User: The target is the McjB C-terminal domain-containing protein from Turicibacter, and the binder is a nanobody.

Target sequence: MPKLKVFIRLGLVKQWLLIRVFILSGIYRFKMLYLPFKYLKKQMGVAKSESKKEVPLSYYEEARSIRNIVLLVCKHTPWESKCLVQALLVQHFLKRKGIATTLYLGVNKDKQDHLMAHAWIRCGEMIVTGQYEKDHFIEVAKFSNESLI

Starting nanobody: EVQLVESGGGLVRAGGSLRLSCAASLRPFDDGFYYVGWFRQDPGKEREFVAAILLNVGITSYPDSVKGRFTISKDNARNAVYLQMNNLKPEDTAVYYCAVGNFGFFGEGDYRYWGQGTQVTVSS

This is the structural model for those sequences.
């Protein structure tokens, strides 16, 4: 029970945030499984558009905080919460703070020549999630919500 | 939901050609970042990857066993994906399956919807 004790000792604001991330990860997983991709695409923002790379330092602090919470929660969901779910979560919570992002989709081949896809998300010059995998992928699409904030 | 229907299988002599077709019912392929893949399988063996195309950008992939002989392509007018198989060999004999997925599944190589398969038999 050490994880429950840590959760109880968090402040009410963080407890509520963890719960919201958990619930929304399931909603995004459901949308990925059962809805046409075009509906997720609308949510990602304006295609072929990028958010600003020069941003206040406070944006990076917010991005790191959201990244840590998203990665923590996604380790513990009973459904798969991988790169696209994580990027969508980061996008949602940074948007609520007025912070624009760019979500990227990339493709590559695995060792068996299967096509693989990856998603990563950028705030300013920081890749918030998906950084370590992105160098193995060729960008094929990008979406920004800068004009929607 | 997507239902996939394969066609174009049959019996052909070694060195011959076949074109397999995969059509989606209920909705078109092309509204998202969909992978369409072809796989083949003999009874009792694991499925073998044959070809894939990312519909939105046209990027394709093939294993060495079929590279240069097989070509995957998309026909937007007919909402279909084709596998052109040239210079067929007896070892290409298998049931061929069409499969579809999107980026939400594909960071991990998952195909969500599968067809029922079409038999390809290559005689020597």
């Amino acid at each position: 029970m050490p994880k429950l004790k840590v959760f109880i000792r968090l402040g009410l604001v963080k407890q509520w945030l963890l719960i919201r991330v958990f619930i929304l990860s399931g909603i995004y997983r459901f949308k990925m499984l059962y809805l046409p991709f075009k509906y997720l695409k609308k949510q990602m923002g304006v295609a072929k558009s990028e958010s600003k790379k020069e941003v206040p330092l406070s944006y990076y602090e917010e991005a790191r905080s959201i990244r840590n919470i998203v990665l923590l929660v996604c380790k513990h969901t009973p459904w798969e919460s991988k790169c696209l779910v994580q990027a969508l979560l980061v996008q949602h919570f940074l948007k609520r703070k007025g912070i624009a992002t760019t979500l990227y989709l990339g493709v590559n081949k695995d060792k068996q020549d299967h096509l693989m896809a990856h998603a990563w998300i950028r705030c300013g010059e920081m890749i918030v999630t998906g950084q370590y995998e992105k160098d193995h992928f060729i960008e094929v699409a990008k979406f920004s919500n800068e004009s929607l904030i | 939901e997507v239902q996939l229907v394969e066609s174009g299988g049959g019996l052909v002599r070694a060195g011959g050609s076949l074109r397999l077709s995969c059509a989606a019912s209920l909705r078109p392929f092309d509204d998202g970042f969909y992978y369409v893949g072809w796989f083949r399988q003999d009874p009792g063996k694991e499925r073998e990857f044959v070809a894939a195309i990312l519909l939105n950008v046209g990027i394709t992939s093939y294993p060495d066993s079929v590279k240069g002989r097989f070509t995957i392509s998309k026909d937007n007018a007919r909402n279909a994906v084709y596998l052109q198989m040239n210079n067929l060999k007896p070892e290409d004999t298998a049931v061929y399956y069409c499969a579809v997925g999107n980026f939400g599944f594909f960071g991990e190589g998952d195909y969500r919807y599968w067809g029922q398969g079409t038999q390809v038999t290559v005689s020597s």

Where is the site?

Advisor: It spans the target's helical region around M32 and F37, nearby L84, and strands carrying L105, V107, L115, A117 and V140. Numbering is sequential along each chain, not an antibody scheme. All structures and binding effects here are computed, with no experimental measurement behind them.

User: Does the nanobody bind the target better with Y35G and F106M?

Advisor: No, it is predicted to bind worse. Originally, Y35 in CDR1 packs against target L115 and hydrogen-bonds to the A117 backbone, while F106 in CDR3 rests on A117. The variant has no reliable pose, leaving the cause unclear. The starting design remains the incumbent, the best so far.

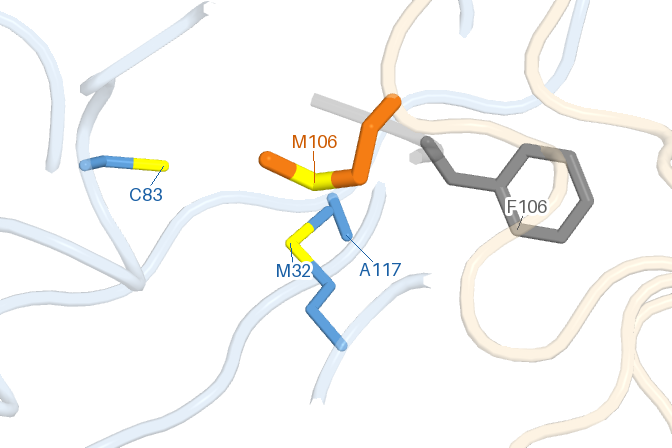
F106M near target M32, C83 and A117, with the old side chain gray, the new orange and target residues blue. Throughout, dashed lines are the polar contacts of just the one model drawn; only those that persist from model to model count as bonds in the text.

User: Do G104F and F106L compromise recognition of the target?

Advisor: No, predicted recognition improves, making this the incumbent. In CDR3, G104 only grazes the target, whereas F104 packs against its F37, M44 and L84. L106 keeps the contact with target A117. The ring plausibly fills hydrophobic space, though neither substitution is tested alone.

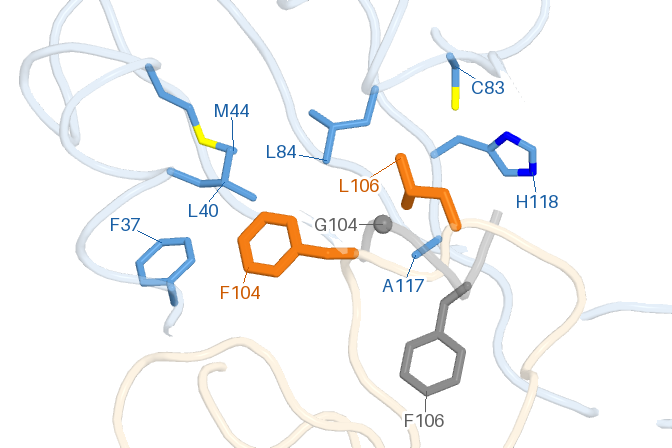
G104F and F106L with target F37, M44, L84 and A117.

User: Predict the direction in which Y35V shifts affinity.

Advisor: Upward; affinity likely rises, and V35 is kept. In the incumbent, Y35 no longer has a stable contact, while valine reaches target L115. A compact hydrophobic side chain may fit better beside the altered CDR3.

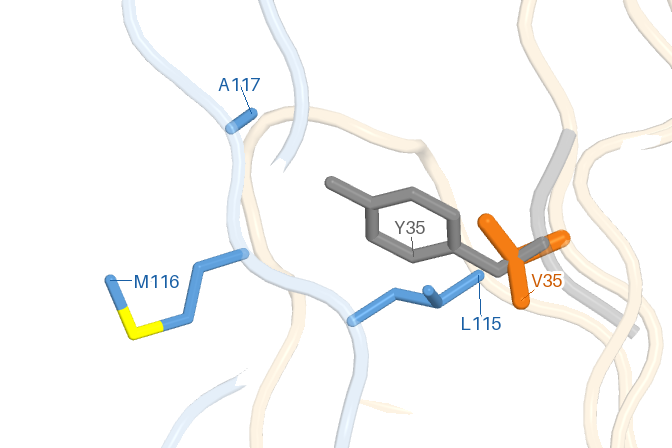
Y35V beside target L115, M116 and A117.

User: Do F33D and F103Y leave binding unchanged?

Advisor: No, predicted binding falls sharply, so the incumbent stays. F33 in CDR1 covers target F37, L105 and A141, and F103 in CDR3 covers target V107 and A117. Both substitutions bring polar groups to hydrophobic surfaces, but the variant cannot be placed confidently, so that explanation is tentative.

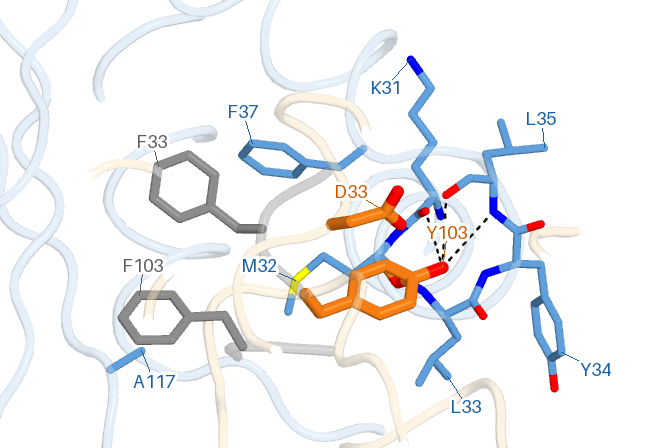
F33D and F103Y with target M32, L33, F37 and A117.

User: Judge the F105Q variant: does binding drop?

Advisor: No, it is expected to hold about steady, and the incumbent keeps F105. This CDR3 ring touches target R29, M32 and L33, while glutamine retains only L33. The additional contacts apparently contribute little.

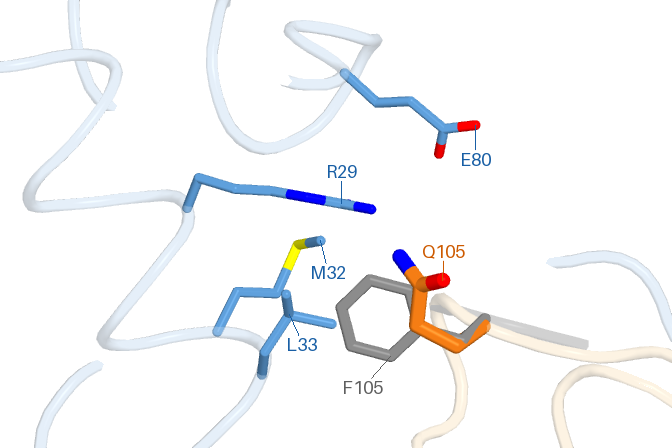
F105Q near target R29, M32 and L33.

User: Evaluate the effect of S61R and E108G on affinity.

Advisor: Predicted affinity decreases, so both are dropped. S61 in CDR2 touches target K109 and L115 and hydrogen-bonds to the D113 backbone. Arginine keeps L115 but otherwise switches to K111 and the backbones of N108 and D110. CDR3 position 108 only brushes target H114 either way. The long arginine may unsettle the fit, although its effect is not isolated.

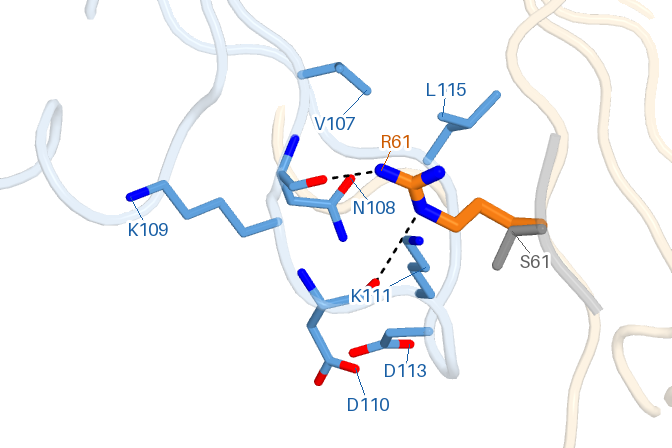
S61R among target N108, K109, D110, K111, D113 and L115.

User: Does the nanobody bind better with S61G and G107N?

Advisor: No, far worse in the predictions, and the incumbent stands. Glycine at 61 loses the hydrogen bond to target D113 and most of serine's packing. N107 in CDR3 gains contacts that G107 lacks, meeting target M116 and bonding to the A117 backbone. Either substitution could be responsible, since new contacts can come with strain.

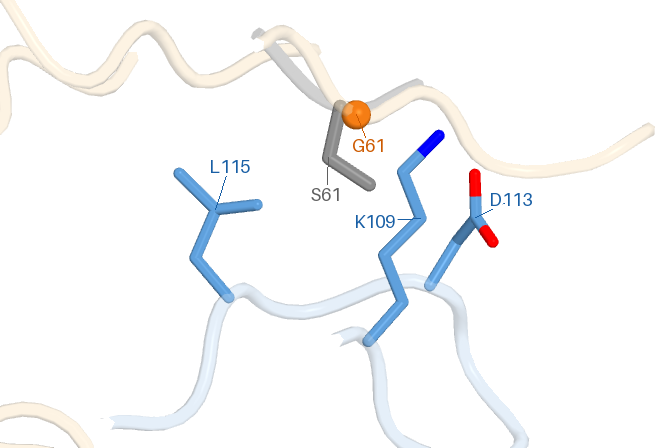
S61G beside target K109, D113 and L115.

User: Does N102E compromise recognition?

Advisor: No, computed recognition improves, and E102 joins the incumbent. N102 in CDR3 scarcely reaches target M32, whereas glutamate hydrogen-bonds to the target's F37 backbone. Binder F103 also regains target L105 and V140. The longer, charged side chain may help anchor the loop.

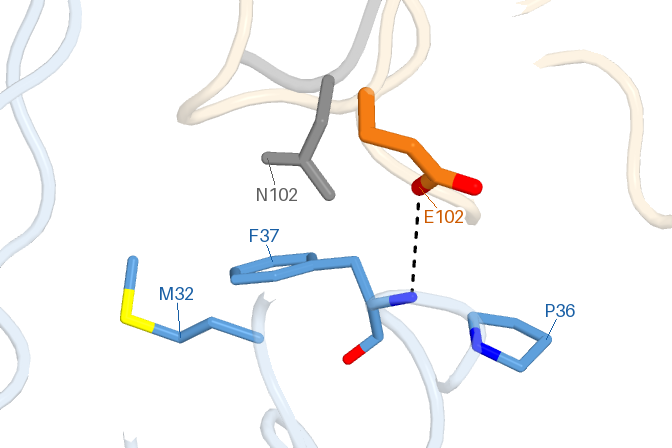
N102E near target M32, P36 and F37.

User: Predict the direction in which V35L and I53P shift affinity.

Advisor: Downward; affinity likely drops steeply, so neither is kept. V35 packs against target L115, which I53 in CDR2 only skims. No dependable pose emerges for the variant. Leucine might crowd the interface, or proline might distort CDR2.

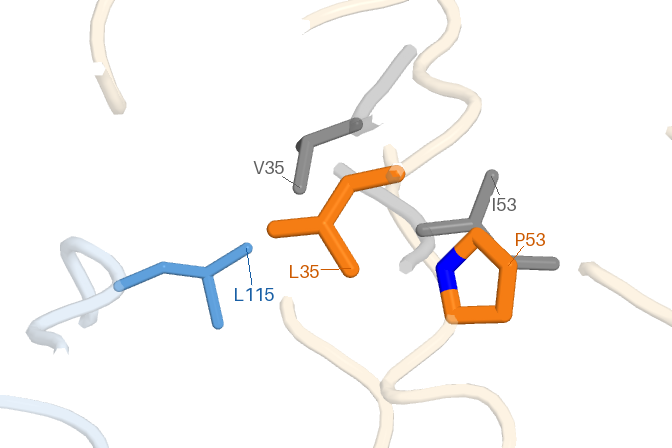
V35L and I53P with target L115.

User: Does I59L leave binding unchanged?

Advisor: No, modelled binding goes down, and the incumbent stays. This CDR2 side chain moves from target V107 to K109 and L115. Binder T60 and Y62 gain backbone hydrogen bonds, while binder F49, A52 and S61 lose some packing. The contacts alone do not explain the net loss.

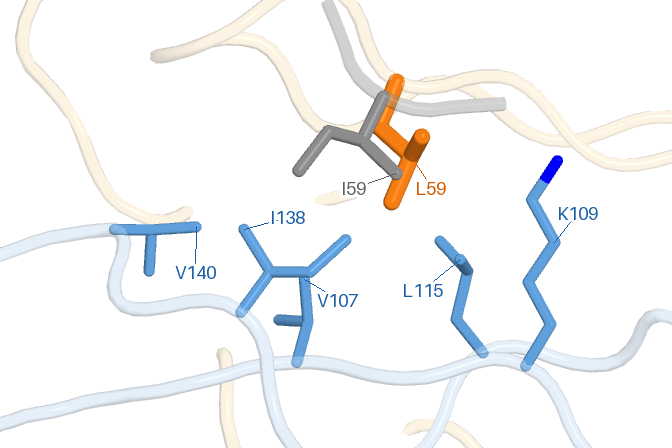
I59L near target V107, K109 and L115.

User: Judge the L54S variant: does binding drop?

Advisor: Yes, a large drop is predicted, so L54 stays. This CDR2 leucine packs against target V107 and V140, while serine hardly reaches V107 or L115. A small polar group probably leaves that hydrophobic patch poorly covered.

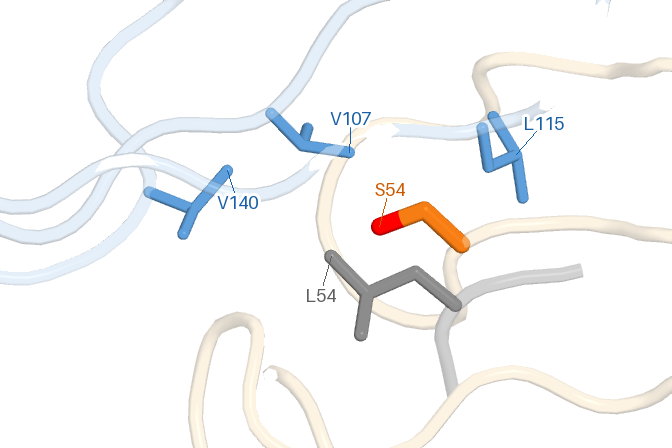
L54S with target V107, L115 and V140.

User: Evaluate the effect of N56I and I59L on affinity.

Advisor: Predicted affinity increases, and both enter the incumbent. N56 in CDR2 only grazes target V140, whereas isoleucine packs against it. L59 trades target V107 for N108, K109 and L115. Because I59L alone fares worse, N56I appears to drive the gain, probably through hydrophobic burial, though the two may cooperate.

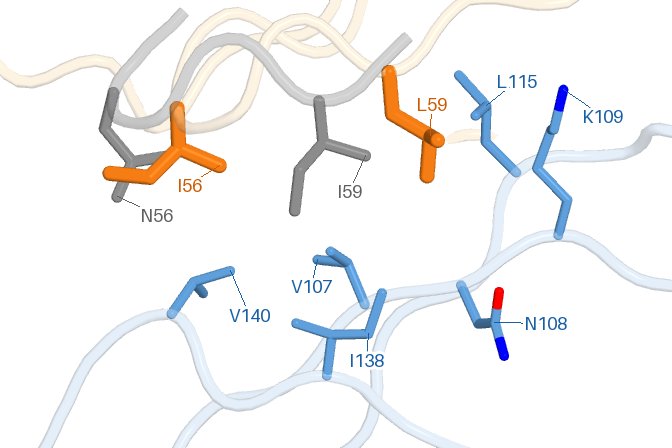
N56I and I59L with target V107, N108, K109, L115 and V140.

User: Does the nanobody bind better with D31Q and F104L?

Advisor: No, it is predicted to bind much worse, so both are discarded. D31 in CDR1 forms a salt bridge with target K41, which neutral glutamine loses. F104 by now touches target M32, F37, L84, L105, A117, H118 and A119, while leucine keeps only F37 and L105. Either loss could matter.

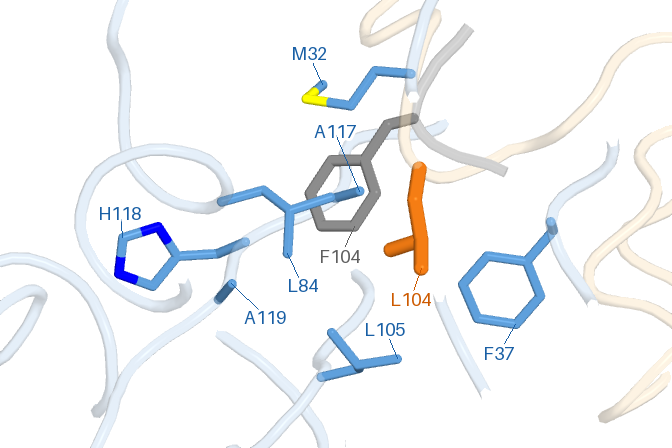
F104L among target M32, F37, L84, L105, A117, H118 and A119.

User: Does F33D alone compromise recognition?

Advisor: Yes, predicted recognition is severely compromised, and F33 stays. Aspartate still touches target F37 and K41, adding a salt bridge to the latter, but loses L105 and A141. The ion pair apparently cannot replace the ring's hydrophobic packing.

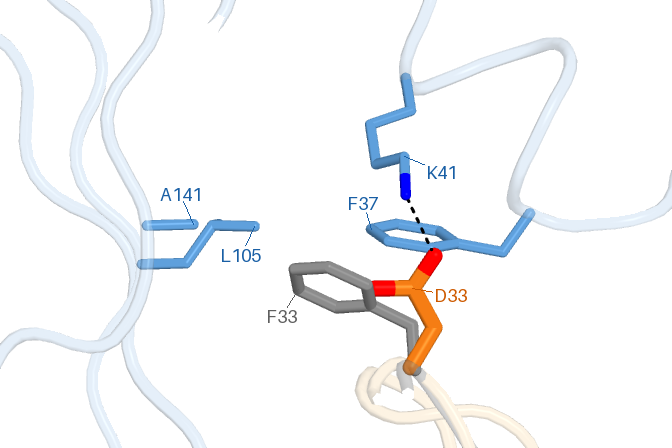
F33D with target F37, K41, L105 and A141.

User: Predict the direction in which R27W and L54F shift affinity.

Advisor: Downward; affinity likely drops, leaving the incumbent in place. R27 in CDR1 brushes target P36, and tryptophan makes no lasting contact. F54 keeps leucine's contact with target V107 and adds L115 and M116. The ring may be too bulky, but R27W could equally be the cause.

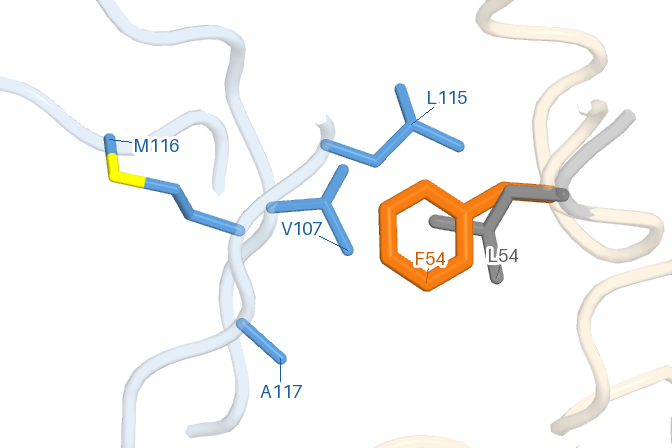
L54F beside target V107, L115 and M116.

User: Which design is best overall, and what does this target want?

Advisor: The best carries Y35V, N56I, I59L, N102E, G104F and F106L. It is predicted to bind far better than the start, with a confidently modelled interface.

Final nanobody: EVQLVESGGGLVRAGGSLRLSCAASLRPFDDGFYVVGWFRQDPGKEREFVAAILLIVGLTSYPDSVKGRFTISKDNARNAVYLQMNNLKPEDTAVYYCAVGEFFFLGEGDYRYWGQGTQVTVSS

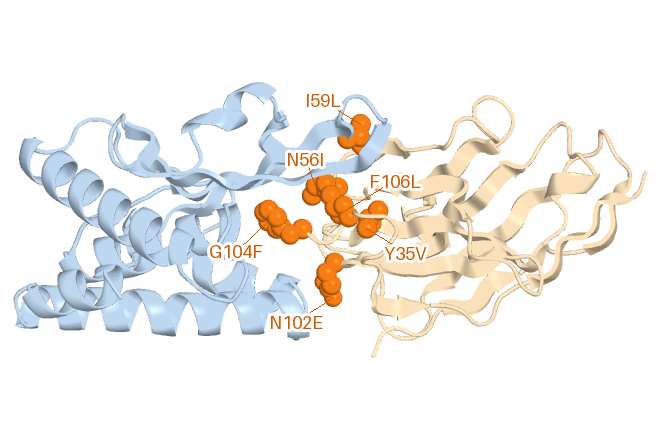
The final complex, with the target pale blue, the binder pale orange and substituted side chains as orange spheres.

The predictions favor an aromatic core, with binder F33, F103 and F104 covering the target's surface around F37 and L105. They favor aliphatic side chains at binder 54 and 56, against target V107 and V140, and valine over tyrosine at 35. Around these, binder E102 and S61 hydrogen-bond to the target backbone, and D31 pairs with target K41. Binder position 105 tolerates glutamine.

The clearest things to avoid are aspartate at binder 33 and serine at 54, while leucine at 59 is favored only alongside I56. Substitutions tested only in pairs remain uncertain individually, and extra contacts do not guarantee better predicted binding.